User: The target is a DUF6841 domain-containing protein from an Acidobacteriota bacterium, possibly just one domain, and the binder is a nanobody.

Target sequence: MNQTPLQTLLAYVHAFESLRADEVISFYELPCTFIRPDGVWIVQDEATALVLANHLIDHAKGQGYRKTEVCEIAMRTLAPELIELNGVFIRYGESQAELARFGFTYILHGNNNEWKIVVAVAHSAVTATTLLSPAAGE

Starting nanobody: EVQLVESGGGLVQPGGSLRLSCTASGMLYLFGSMGWYRQAPGNQRELAATISSRGRTNYADSVKGRFTISRDKNTVYLQMNSLKPEDTAVYYCHLGFDTLEPGDIDYWGQGTQVTVSS

Backbone model:
């Protein structure tokens, strides 16, 4: 069965909503690079990824996490096996309480009809600035 | 489970110095920043200093130039010089890190009392 990059993203969100660390980490290709404005980390192996995922999931449980909404999704095909996928995640708790909102930018690597995250960037949720777009008119 | 163990607090005269230390258990220190927050009676907990896993430091304006944060693997140190009565507080070790997704995950020590008094 072949999943599209978008289907893979949605399956990843579902895995996180199920609070299953082993399923969450299965969407990452290791070693995977994680980038934030304040740091860069490389997760080398599955054992380390499981430790990190369990801490994230335990934290989400403690906040009363229930679901994630994905919006403002955009995709660029960099090569047949390389996709850049970005958007906004919004985490909700009970009674639709917004727990977190952040932008994501993933590089997905394709192999054997399967997409995995090989670079994961998280940043503030912002509207894109189109300075090099033809529509911006310079 | 993450445990943060502080030491080095105490009573000191104005102008004196103290050195705090905090040791983190486990491997999470590799993926985040460590630092010190402080809380005086009746006040909210506030940042004193942080140091990232790559050594980037950040200081509150009130302590800049007098406090120096440093880090050796899983242990973070706060050298506090030229101490003032206003520095009197409980100092809490902090480990903050991101995981596979941002989570604003914070771990706190039990705190160590610093008292600056003549």
């Amino acid at each position: 069965m072949n999943q599209t990059p978008l289907q893979t993203l949605l399956a990843y969100v579902h895995a996180f909503e199920s609070l299953r660390a082993d399923e969450v980490i299965s969407f990452y290709e290791l070693p995977c690079t994680f980038i934030r404005p304040d740091g860069v980390w490389i997760v080398q192996d599955e054992a380390t990824a499981l430790v990190l995922a369990n801490h994230l999931i335990d934290h989400a449980k403690g906040q009363g996490y229930r679901k994630t909404e994905v919006c403002e999704i955009a995709m660029r095909t960099l090569a047949p096996e390389l996709i850049e996928l970005n958007g906004v995640f919004i985490r909700y708790g009970e009674s639709q309480a917004e727990l977190a909102r952040f932008g994501f930018t993933y590089i997905l690597h394709g192999n054997n009809n399967e997409w995995k995250i090989v670079v994961a960037v998280a940043h503030s949720a912002v509207t894109a600035t189109t300075l090099l777009s033809p529509a911006a008119g310079e | 489970e993450v445990q943060l163990v502080e030491s080095g607090g105490g009573l000191v005269q104005p102008g004196g110095s103290l050195r705090l230390s905090c040791t983190a258990s486990g491997m999470l220190y590799l993926f985040g920043s460590m630092g010190w927050y402080r809380q005086a009676p009746g006040n909210q907990r506030e940042l004193a200093a942080t140091i990232s896993s790559r050594g980037r430091t950040n200081y509150a304006d009130s302590v800049k130039g007098r406090f120096t944060i440093s880090r050796d693997k899983n242990t973070v140190y706060l050298q506090m010089n030229s101490l003032k009565p206003e520095d009197t507080a409980v100092y809490y070790c902090h480990l903050g890190f991101d995981t596979l997704e941002p989570g604003d995950i914070d771990y706190w020590g039990q705190g160590t009392q610093v008292t600056v008094s003549s």

What is the site like?

Model: It spans a target helix carrying L52, H55, L56 and H59, and strands carrying R36, W41, R91 and F102, mixing hydrophobic surface with positive charge. The nanobody meets it through CDR1 and CDR3; numbering is sequential along each chain. Every structure and binding effect here is computed, with no experiment behind it.

User: In the binder, how do P to L at position 102 and D to N at 104 affect the bound state?

Model: It is predicted to be destabilised. Binder P102 lies against target R36, F102 and A122, whereas leucine moves toward target H59 and Q63 in a shifted pose. N104 remains peripheral. Binder D98 loses its salt bridge to target R36, a possible cost. The starting design remains the incumbent.

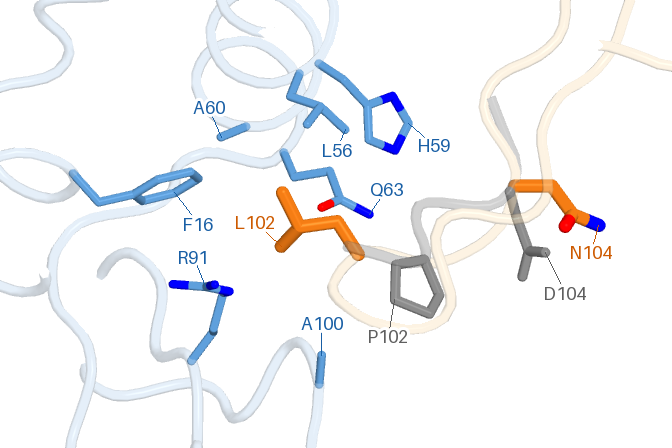
P to L at 102 and D to N at 104 near target H59, Q63 and R91, with old side chains gray, new ones orange and target residues blue. These views use one predicted model apiece and draw its polar contacts as dashes; the text counts only contacts that most of the models share.

User: Predict target engagement with F to K at 97, E to D at 101 and D to F at 104.

Model: Probably far weaker, with no reliable pose. In the incumbent, F97 rests on target L52 and H55, and E101 reaches target Y12 and R91. Charge on a hydrophobic patch or a shortened acid could hurt, but neither is isolated.

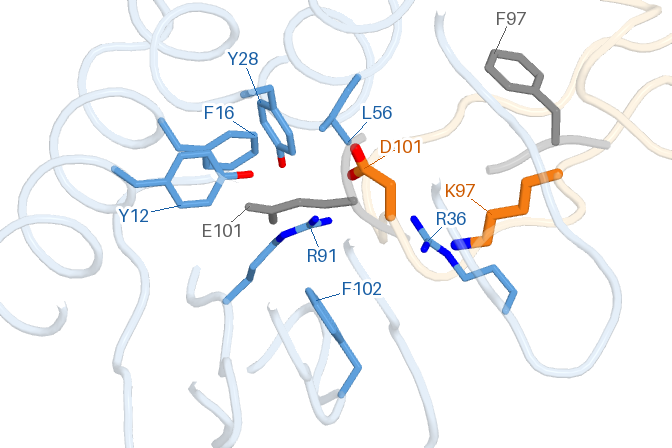
E to D at 101 and F to K at 97, overlaid on the earlier pose near target Y12 and R91.

User: Does the variant with D to Y at 98 and P to V at 102 lose affinity?

Model: Yes, a large loss is predicted, and its placement is uncertain. It gives up the acid paired with target R36 and a proline that may shape CDR3.

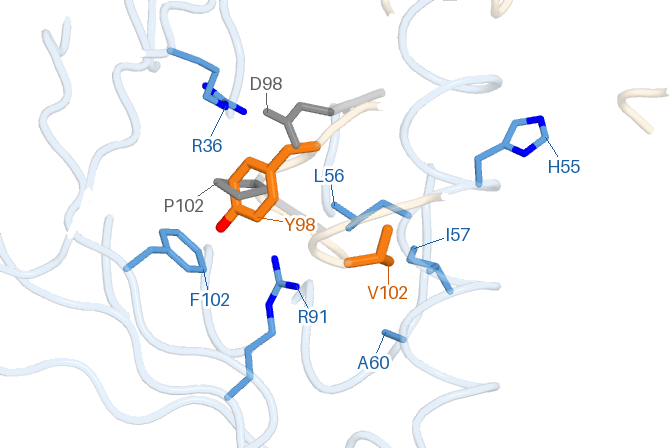
P to V at 102 and D to Y at 98, overlaid on the earlier pose near target R36 and F102.

User: What happens to the bound state with F to L at 97, L to F at 100, P to L at 102 and D to N at 104?

Model: It is predicted to be stabilised, making this the incumbent. The pose shifts, and residue 97 moves from the target helix to W41. Residue 100 trades target Y28, F34 and L52 for P37, A122 and H123, while L102's backbone hydrogen-bonds to target H59 and Q63. The substitutions at 102 and 104 fare worse by themselves, so the difference comes from adding those at 97 and 100.

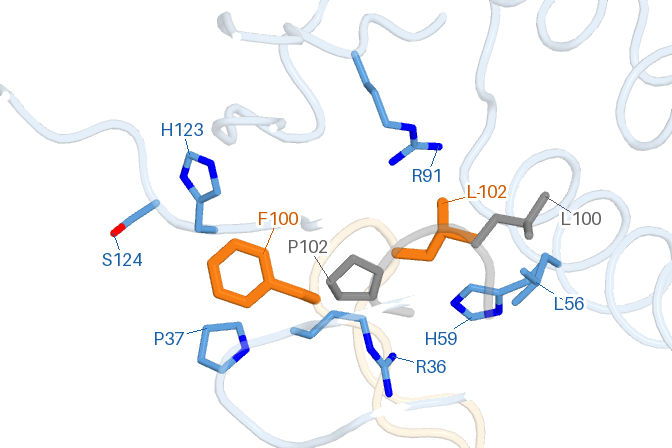
L to F at 100 and P to L at 102 near target P37, H59 and H123.

User: What follows for engagement from S to N at 53 and N to K at 58?

Model: Probably stronger engagement, and both carry forward. Neither original CDR2 residue holds a steady contact. N53 only grazes target V40 and W41, and K58 stays clear, so contacts do little to explain the gain.

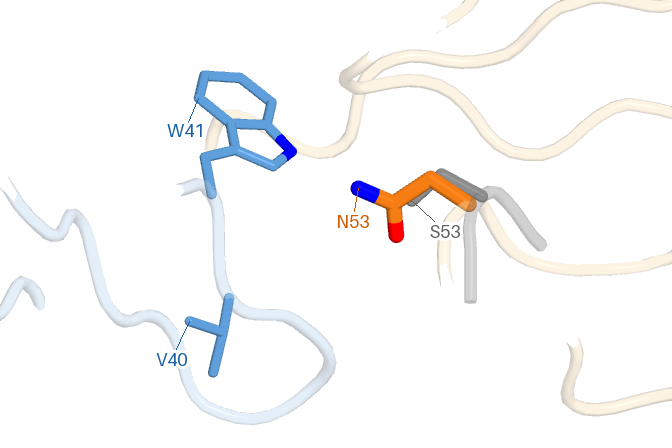
S to N at 53 beside target V40 and W41.

User: Is affinity lost with F to M at 31, D to Y at 98, E to Y at 101 and Y to H at 107?

Model: Yes, predicted affinity falls sharply, and no dependable pose emerges. The incumbent's F31 nestles among target W41, V43, T48 and L52, and its Y107 hydrogen-bonds to target H55. Flexible methionine may replace that ring poorly, though any of the substitutions could contribute.

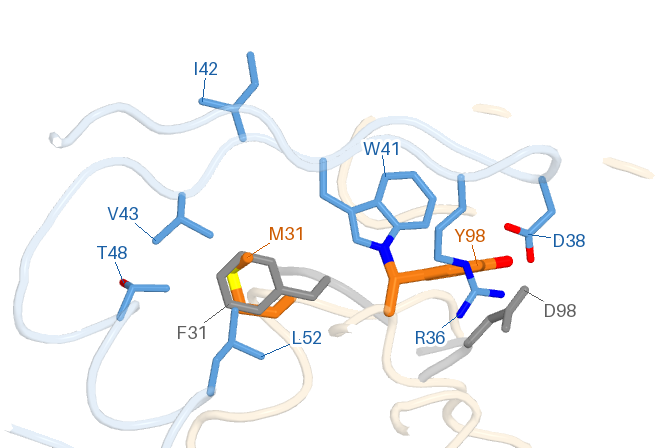
F to M at 31 and D to Y at 98 near target R36, W41 and L52.

User: How does the bound state respond to F to I at 31 and F to L at 100?

Model: It is predicted to be greatly destabilised, with no settled pose. Binder F31 loses the ring lying on target W41, and F100 the ring against target P37, F102 and H123. Smaller aliphatic groups may underfill either spot.

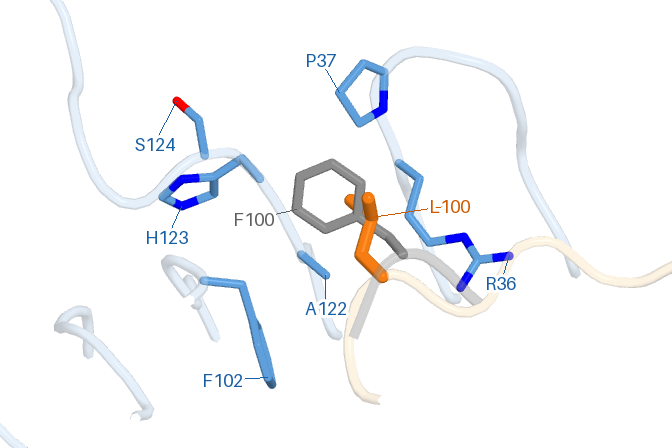
F to L at 100 near target P37, F102 and H123.

User: Predict engagement for L to M at 97, T to S at 99 and F to Y at 100.

Model: Probably much weaker. M97 leaves target W41, and S99, lacking threonine's methyl, only brushes target L56. Y100 keeps phenylalanine's neighbours, though its hydroxyl may be costly to bury. The incumbent stands.

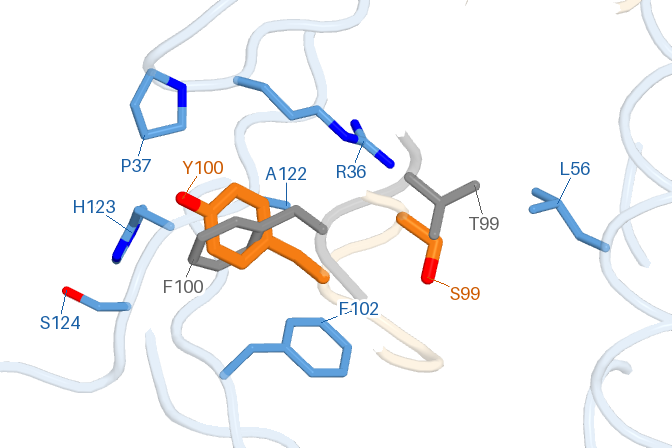
F to Y at 100 and T to S at 99 near target L56, F102 and H123.

User: Does affinity drop with L to R at 28, F to L at 31, D to Y at 98 and E to D at 101?

Model: Yes, steeply in the prediction, and the pose changes. Binder R28 abandons target L52 and H55, while L31 retains only L52. Y98 meets target R36 and W41, and D101 pairs with target R91, but these apparently cannot offset CDR1's lost packing.

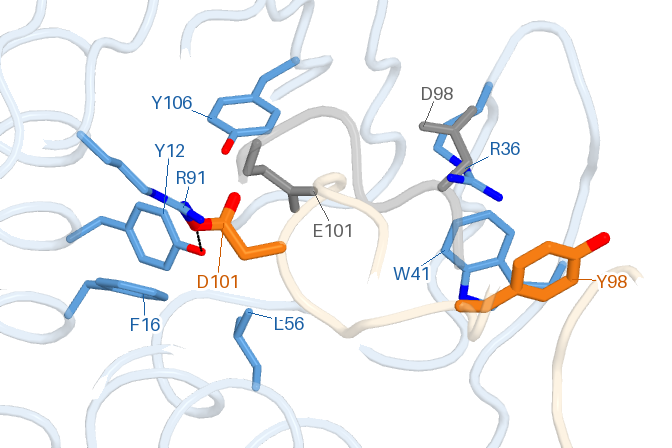
E to D at 101 and D to Y at 98 near target Y12, W41 and R91.

User: Characterise the bound state with G to A at 32 and D to P at 98.

Model: It is predicted to be stabilised, giving a new incumbent. P98 rests on target W41 and removes an acid close to target D38, while binder F100 gains target F34 and W41. Position 32 has no steady contact either way. Less repulsion or stiffer loops could explain the gain.

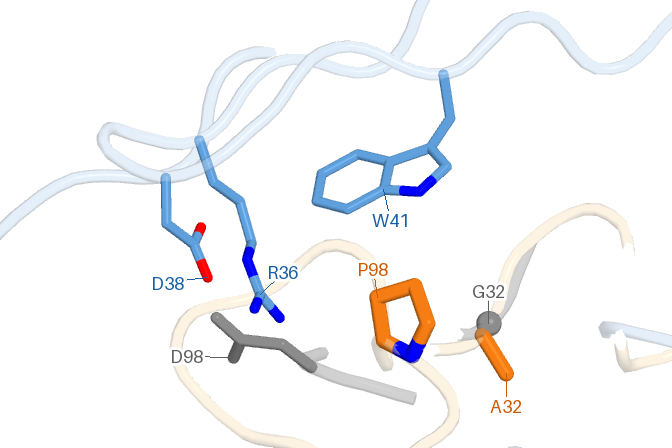
D to P at 98 and G to A at 32 near target D38 and W41.

User: What is expected for engagement with P to V at 98, L to M at 102 and N to S at 104?

Model: Probably weaker engagement, so the incumbent holds. V98 adds contact with target R36, and M102 with target P37 and A122. However, the shorter S104 loses asparagine's hydrogen bond to target R36, which may matter more.

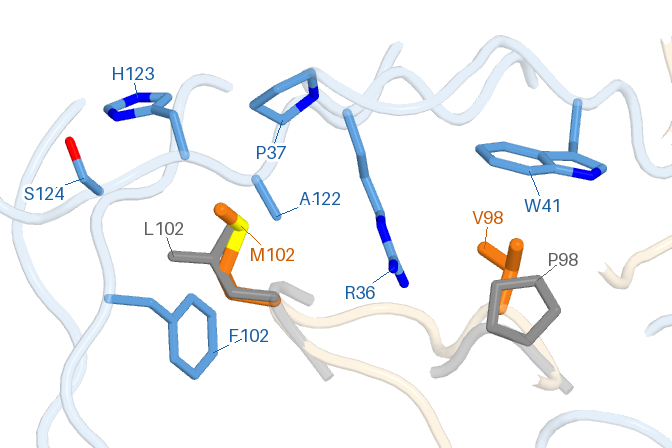
L to M at 102 and P to V at 98 near target R36, W41 and F102.

User: Do L to N at 28 and L to R at 97 cost affinity?

Model: Yes, a great deal is predicted to go. Both binder leucines lean on target H55. R97 still does, but N28 scarcely reaches it, and binder M27 lets go of target T48 and V51. This helix face seems to prefer nonpolar partners.

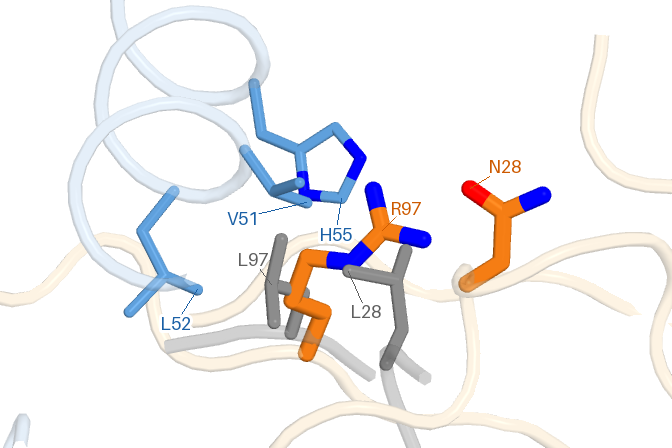
L to R at 97 and L to N at 28 near target V51, L52 and H55.

User: How does the bound state fare with P to Y at 98, E to Y at 101 and Y to F at 107?

Model: It is predicted to be stabilised, and this becomes the incumbent. Y98 covers target R36 as well as W41. Y101 gives up the salt bridge to target R91 but still packs there and hydrogen-bonds to target H59. F107 loses the hydrogen bond to target H55. Aromatic rings can stack on arginine, which may help. Both tyrosines also appear in poorer variants, so their value probably depends on their surroundings.

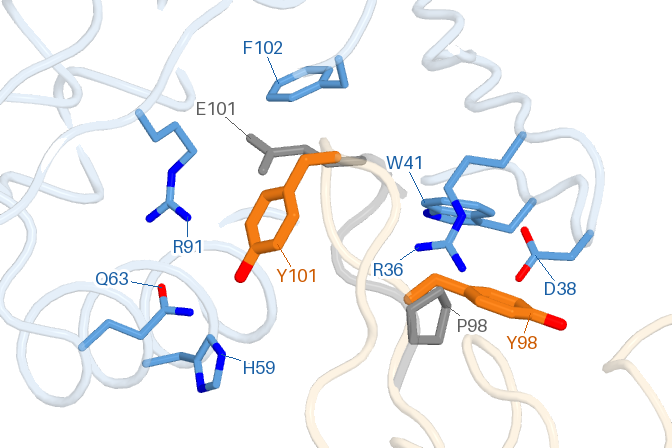
E to Y at 101 and P to Y at 98 near target R36, W41, H59 and R91.

User: Predict engagement with Y to A at 98 and N to Y at 104.

Model: Probably far weaker. A98 keeps target W41 but loses R36. Y104 swaps a hydrogen bond to target R36 for packing there and a bond to D38, while CDR2 releases target V40. A ring at 104 apparently cannot substitute for one at 98.

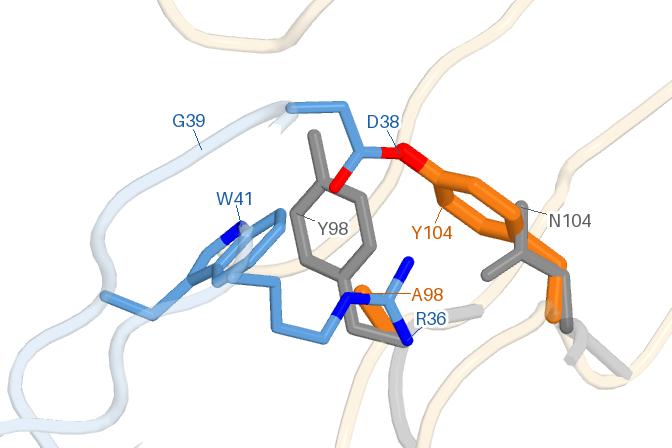
Y to A at 98 and N to Y at 104 near target R36, D38 and W41.

User: Does the variant with L to R at 28 and I to V at 105 lose affinity?

Model: Yes, the predicted loss is large. Binder R28 makes no lasting contact, and the shorter V105 keeps only target H59. Both withdraw from target H55, plausibly loosening the hold on that helix.

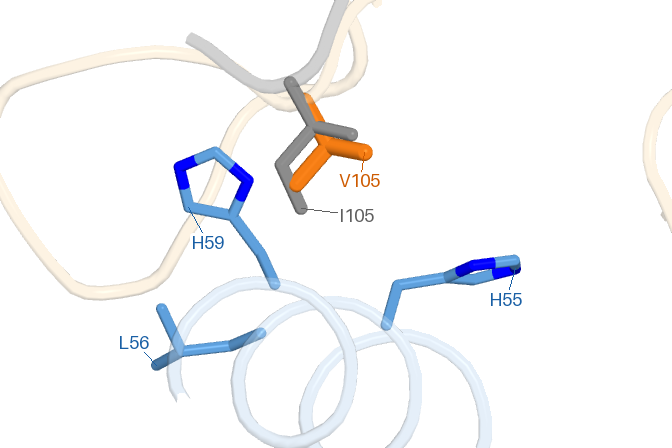
I to V at 105 near target H55, L56 and H59.

User: Which design is best overall, and what does this target want?

Model: The incumbent with Y98, Y101 and F107 is predicted to bind far better than the start, with a confidently modelled interface.

Final nanobody: EVQLVESGGGLVQPGGSLRLSCTASGMLYLFASMGWYRQAPGNQRELAATISNRGRTKYADSVKGRFTISRDKNTVYLQMNSLKPEDTAVYYCHLGLYTFYLGNIDFWGQGTQVTVSS

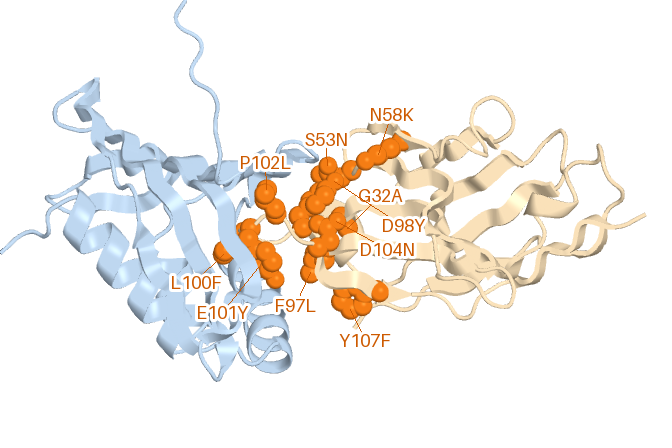
The final complex, with the target pale blue, the binder pale orange and changed side chains as orange spheres.

The predictions favor nonpolar binder residues along the target helix: M27 on T48 and V51, and L28, L97 and I105 on H55. They favor aromatic rings at binder 31, against target W41 and L52; at 98, against R36 and W41; at 100, against Y28, F34 and L56; and at 101, against R91 and F102. Binder L102 covers target F102, A122 and H123. Target R36 takes hydrogen bonds from the CDR3 backbone and binder N104, so the starting salt bridges appear dispensable.

They disfavor polar or charged residues at binder 28 and 97, replacing F31 or F100, and shortening T99, N104 or I105. Because the substitutions come in groups, each individual preference remains an inference.